# Pairing a minibinder with a strand edge among charged side chains

An exposed β-strand offers a binder backbone hydrogen bonds, but the side chains around it have to be accommodated too. On this target, a DUF6036 domain-containing protein from Bacteroidota, the strand carries hydrophobic residues and lies among both acidic and basic ones. The chemical problem is where to answer charge with charge, and where to offer a nonpolar surface.

Target sequence: MNLFIEKHQGLLKELLLNKVDFIVIGGYSVIFHGYARSTGDVDLWLRPDNVNKLKLLDVLKQMNFDEEDILHIAELDFKKHIVFSMWDEPEKVDFLTRISMIEFEQADQRKIIADIDGVKIPFLHLNDLVLSKFNTGRLKDKADIEELQKIQKEKGSIT

Starting minibinder, 86 residues: NKKRKGAKEWIRIIIDLIDGDPTVFVFKAKDFLSMLPRIVRFASKAKLVKFKGINMTEEEQEEHKRMIKEEVKEEYGVDLEVVDEQ

All structures and changes in binding described here come from computation, and none from experiment. Each step makes one or more swaps in the running best, initially the starting design, and is compared with it. Swaps always refer to binder residues.

In the starting model, the binder's second strand pairs with the target's backbone at H81 and V83. Its first strand lies against the target helix bearing D69 and H72, while its first helix faces the target's D43 and R138.

## The binder's first and second strands

What does W10L/K28A do, shrinking a side chain on each strand? The design is predicted to bind far worse, and the start remains the running best. The binder's W10 rests against the target's D69 and H72, whereas leucine reaches only H72. The binder's K28 forms salt bridges with the target's D69 and D88, which alanine gives up for a glancing contact with target S85. Losing either the broad aromatic surface or the positive charge in this acidic region could be costly, but their shares cannot be separated.

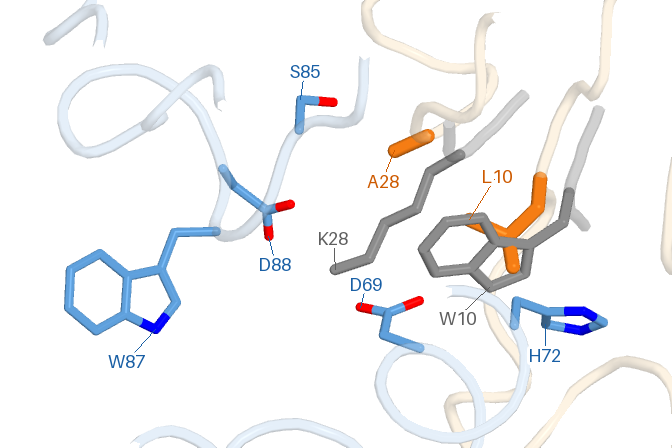
W10L/K28A is shown near target D69, H72, S85 and D88, with old side chains in gray, new ones in orange and target residues in blue. These views use one predicted model apiece and draw its polar contacts as dashes; the text goes by what most predictions agree on, which may be fewer bonds.

How does V24Y fare, placing a large ring on the second strand? Predicted binding is about the same, so valine stays. The binder's V24 hydrogen-bonds through its backbone to that of the target's H81 and V83. Tyrosine preserves the pairing and also leans on the target's K80 and I82. Added contact, in other words, need not bring an advantage.

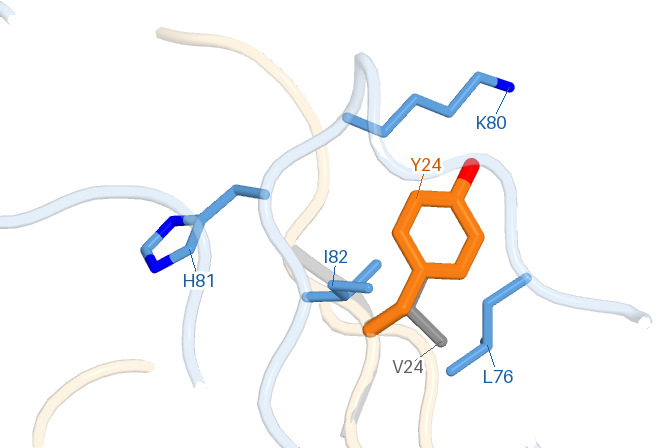
V24Y is shown with target L76, K80, H81 and I82.

What about F27Y, which adds a hydroxyl farther along that strand? This variant is predicted to bind worse and is set aside. Both phenylalanine and tyrosine only graze the target's S85, so the contacts do not explain the loss. One possibility is that the polar hydroxyl sits poorly within the binder's own packing.

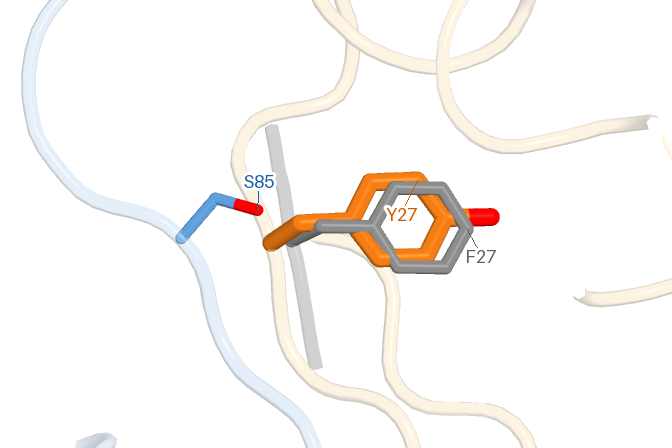
F27Y appears beside target S85.

## The first helix and the loop leading into it

How does the binder's first helix respond to M35I/R38Y? The pair is predicted to bind far worse, leaving the running best unchanged. The binder's M35 brushes the target's V83 and K92, and isoleucine is similarly marginal, near target S85 and K92. The binder's R38 has a salt bridge to target D43, while tyrosine instead lies against target R138 and hydrogen-bonds to it.

It is tempting to blame the lost salt bridge, but this comparison does not isolate it. A bulky, rigid ring may fit badly here, or β-branched isoleucine may disturb a helix that accommodates flexible methionine.

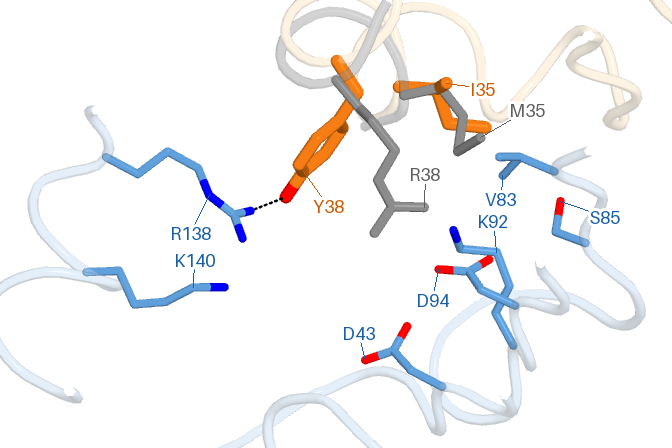
M35I/R38Y is shown among target D43, V83, S85, K92 and R138.

What follows from D31V/R41E, with one swap in the loop and one in the helix? The result is predicted to bind far better, and it becomes the running best with both swaps carried forward. In the loop, aspartate and valine both sit against the target's K92. Valine may better suit the hydrocarbon stem of that lysine, since it has no charge to strip of water.

In the helix, the binder's R41 holds a positive charge close to the target's R138. Glutamate turns this into a salt bridge and nestles against target T136 and R138, although it also approaches the negative charge of target D141. Elsewhere, binder S34 gains packing and a hydrogen bond with target E89, and binder R38 settles against target L96. Relief of the repulsion between arginines and a more nonpolar loop are both plausible causes, and neither swap can take the credit alone.

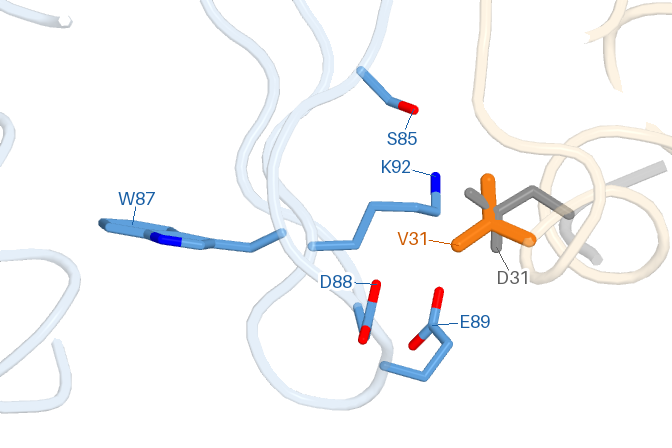
D31V is shown with target S85, W87, D88, E89 and K92.

## The strand pairing near the target's H81

Does V24Q, a polar swap on the second strand, make a difference? It leaves predicted binding essentially unchanged and is not kept. Glutamine makes the same backbone hydrogen bonds to the target's H81 and V83 as valine does. Binder S34 picks up a hydrogen bond to target K92, with no evident benefit.

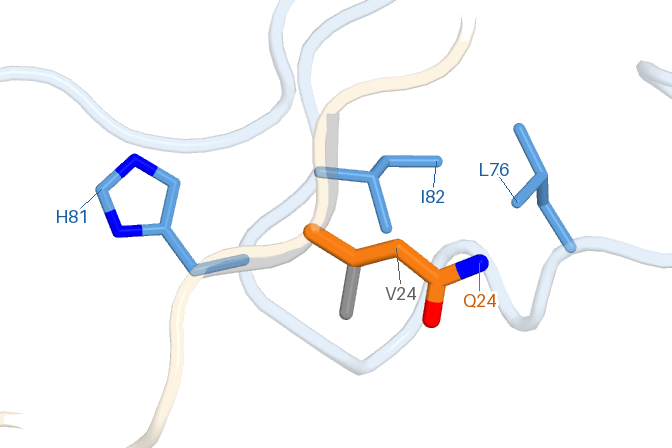
V24Q appears with target L76, H81 and I82.

And what does V24H do at the same spot? The prediction is again level with the running best, which retains valine. Histidine also preserves the pairing with the target's H81 and V83. Since valine, tyrosine, glutamine and histidine fare alike, this position probably contributes mainly through its backbone.

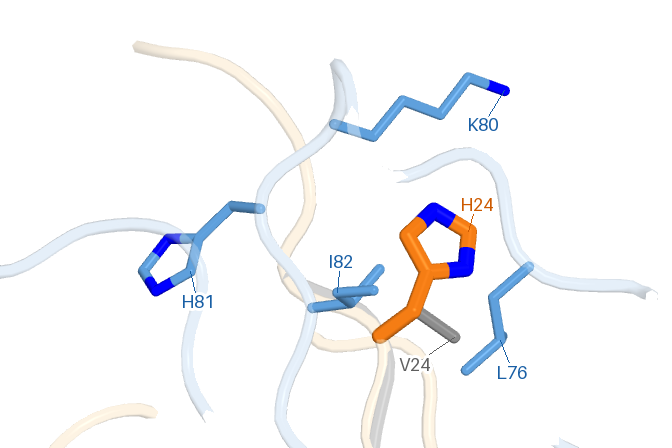
V24H is shown alongside target L76, K80, H81 and I82.

What happens one residue earlier, with T23H? No clear change in binding is predicted, and the swap is dropped. Like threonine, histidine lies against the target's H81 and hydrogen-bonds to it. Other contacts shift: binder D21 loses its salt bridge to target R98, binder R38 trades packing on target L96 for V83, and binder E41 is no longer close to target D141. These changes may offset one another, or each may matter little.

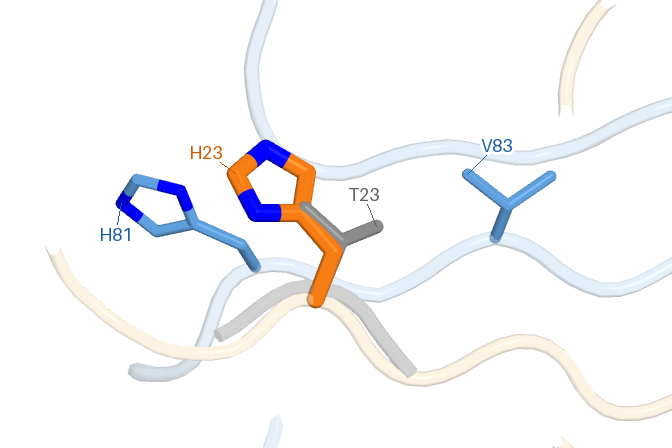
T23H is shown next to target H81 and V83.

How does T23V compare, exchanging threonine's hydroxyl for a methyl group? This design is predicted to bind better and takes over as the running best. Valine stays in contact with the target's H81 but cannot make threonine's side-chain hydrogen bond to it. Binder S34 also gains a hydrogen bond to target K92, though the same bond accompanies V24Q without improvement.

A hydrogen bond at a surface competes with water and may be worth little. Valine has nearly the shape of threonine and favors β-strands, so a reasonable inference is that compact nonpolar packing suits this spot better than the polar contact offered by threonine or histidine.

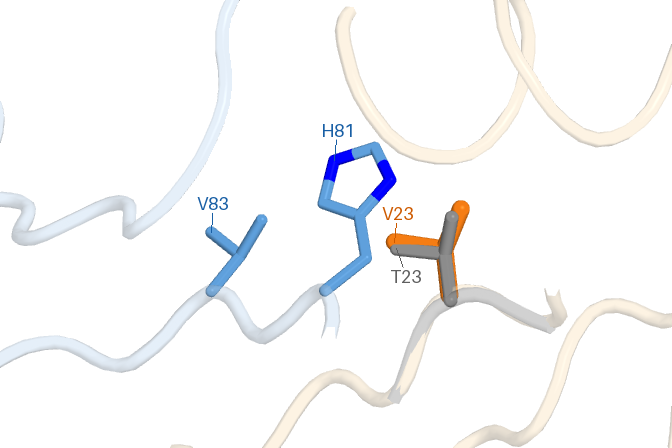
T23V appears beside target H81 and V83.

## The charged rim and the middle of the strand

Does side-chain length matter in E41D, on the first helix? The shorter acid is predicted to bind about equally well, so glutamate stays. The binder's E41 touches the target's T136 and forms a salt bridge with target R138. Aspartate retains that bridge and rests against R138 itself. The long, flexible arginine can apparently meet either acid.

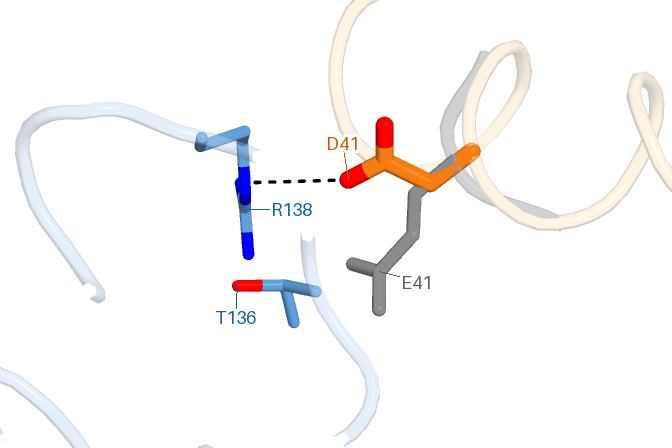
E41D is shown with target T136 and R138.

What comes of R4S/V26A, which trims an early loop residue and one on the second strand? Modelled binding hardly moves, and neither swap is adopted. At binder position 4, neither arginine nor serine has a lasting contact with the target. At position 26, alanine keeps valine's contact with target L76 and its backbone hydrogen bonds to target V83 and S85. The pairing seems to need little side-chain bulk here.

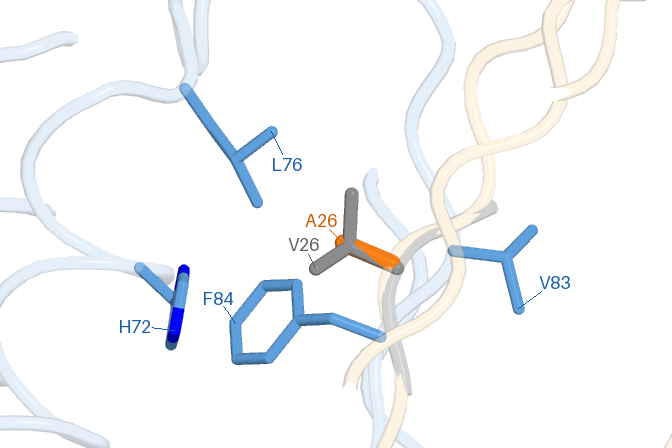
V26A is shown among target H72, L76, V83 and F84.

What is the effect of D21S, removing a charge from the loop before the second strand? Binding is predicted to be much the same, and aspartate remains. The binder's D21 lies against the target's R98 in a salt bridge, whereas serine scarcely reaches it. The ion pair may do little more than repay the cost of drawing its charges away from water.

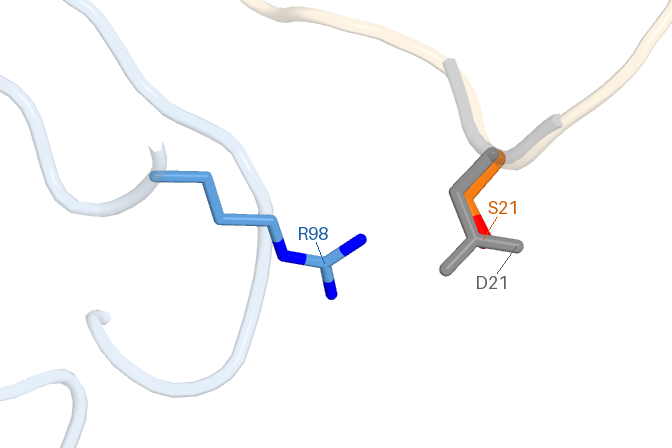
D21S appears near target R98.

How does R38K/E41F play out on the first helix? The design is predicted to bind comparably, and the running best stands. The binder's R38 makes salt bridges to the target's D43 and D94 and lies across target V83 and L96. Lysine keeps the bridges but loses that packing. At binder position 41, phenylalanine gives up glutamate's salt bridge and lays its ring against target T136 and R138. An acid there appears dispensable, at least in this combination.

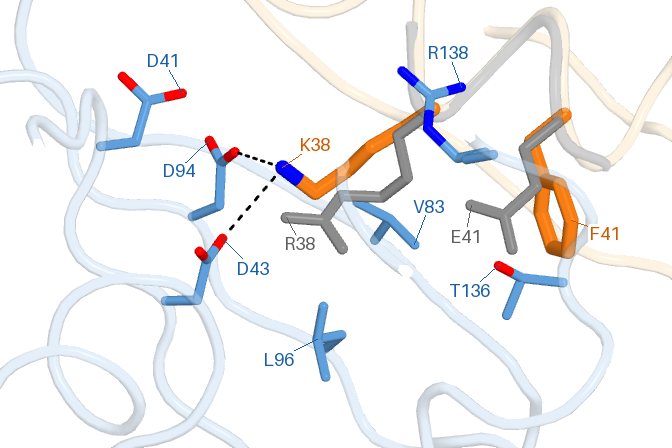
R38K/E41F is shown with target D43, V83, D94, L96, T136 and R138.

## The surfaces facing the target's T136 and V83

What does the larger ring of Y76W do on the binder's second helix? It makes no appreciable difference to predicted binding and is not carried forward. Tyrosine just skims the target's T136, and tryptophan makes equally faint contact with target T136 and G137. The position is probably too peripheral for the extra surface to count.

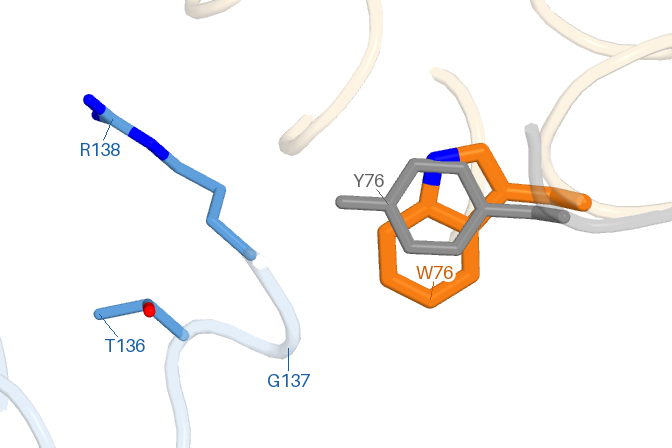
Y76W appears near target T136, G137 and R138.

What if F25I replaces a ring on the second strand with a branched chain? Predicted binding holds steady, and phenylalanine is retained. Both side chains press against the target's V83, suggesting that either hydrophobic shape can cover it. Binder S34 loses its hydrogen bond to target K92 and binder R38 its contact with target L96, without an apparent penalty.

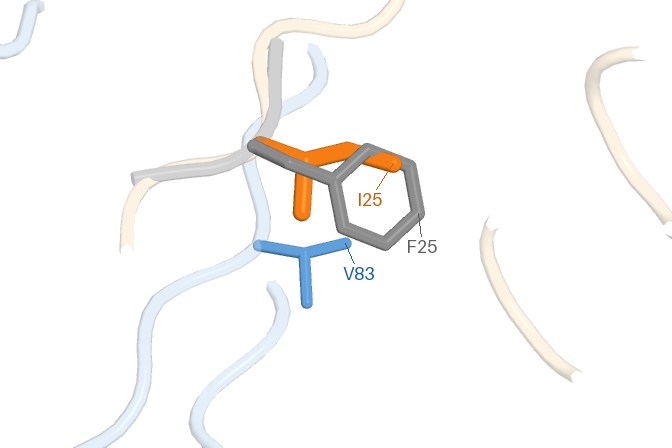
F25I is shown against target V83.

Where does R38S/E41S lead, putting small polar residues in place of charged ones on the first helix? This variant is predicted to bind about as well as the running best, which it does not replace. Serine at binder position 38 has no stable target contact, forfeiting arginine's salt bridges to target D43 and D94 and its packing on target V83 and L96. Serine at position 41 loses the bridge to target R138 and only brushes target T136.

Together, then, these salt bridges seem to add little. That suggests M35I/R38Y suffers from the tyrosine or the isoleucine more than from the missing arginine. It also suggests that D31V/R41E benefits from removing R41, introducing V31, or both, more than from the new ion pair. These readings remain tentative because the swaps come in pairs.

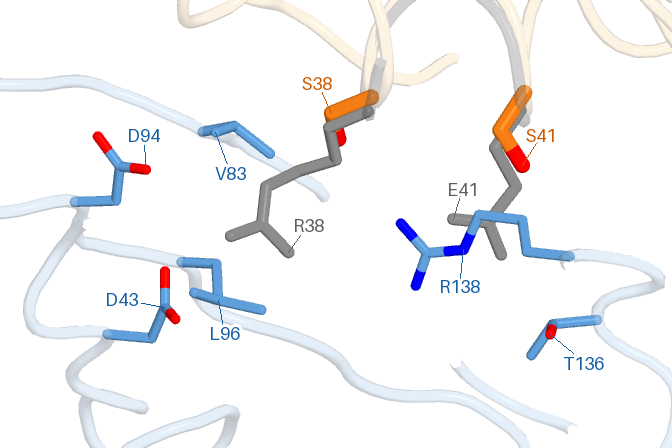
R38S/E41S is shown with target D43, V83, D94, L96, T136 and R138.

## The whole interface

The overall best design carries T23V/D31V/R41E. It is predicted to bind far better than the start, and its interface is modelled with confidence.

Its sequence is: NKKRKGAKEWIRIIIDLIDGDPVVFVFKAKVFLSMLPRIVEFASKAKLVKFKGINMTEEEQEEHKRMIKEEVKEEYGVDLEVVDEQ

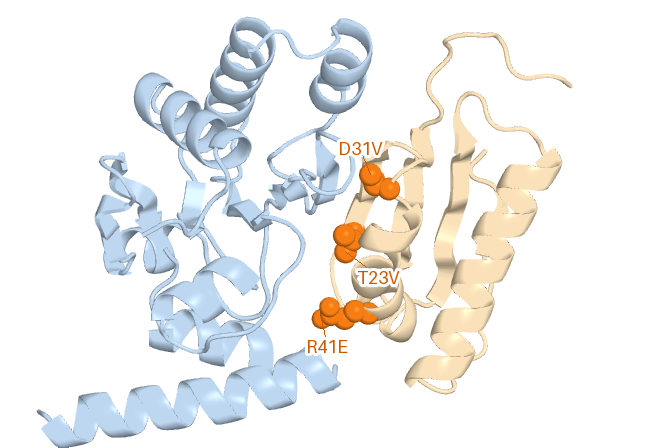
The whole final complex is shown with the target in pale blue, the binder in pale orange and the side chains of T23V/D31V/R41E as orange spheres.

The predictions favor a binder whose positions 24 and 26 pair through the backbone with the target's H81, V83 and S85. Side-chain choice is broad at 24, and a small residue appears sufficient at 26. Alongside that pairing, they favor compact, nonpolar valine at 23 against target H81, and accept either phenylalanine or isoleucine at 25 over target V83.

Around the strand, they favor keeping the binder's aromatic W10 against the target helix together with its positive K28 near target D88. They also favor valine at binder position 31, beside target K92, combined with an acidic or neutral residue at 41, facing target R138. The salt bridges from binder positions 21, 38 and 41 look optional.

On the binder, the predictions argue against shrinking W10 and K28 together, adding a hydroxyl to F27, combining isoleucine at 35 with tyrosine at 38, and keeping aspartate at 31 together with an arginine at 41 that faces the target's own positive charge.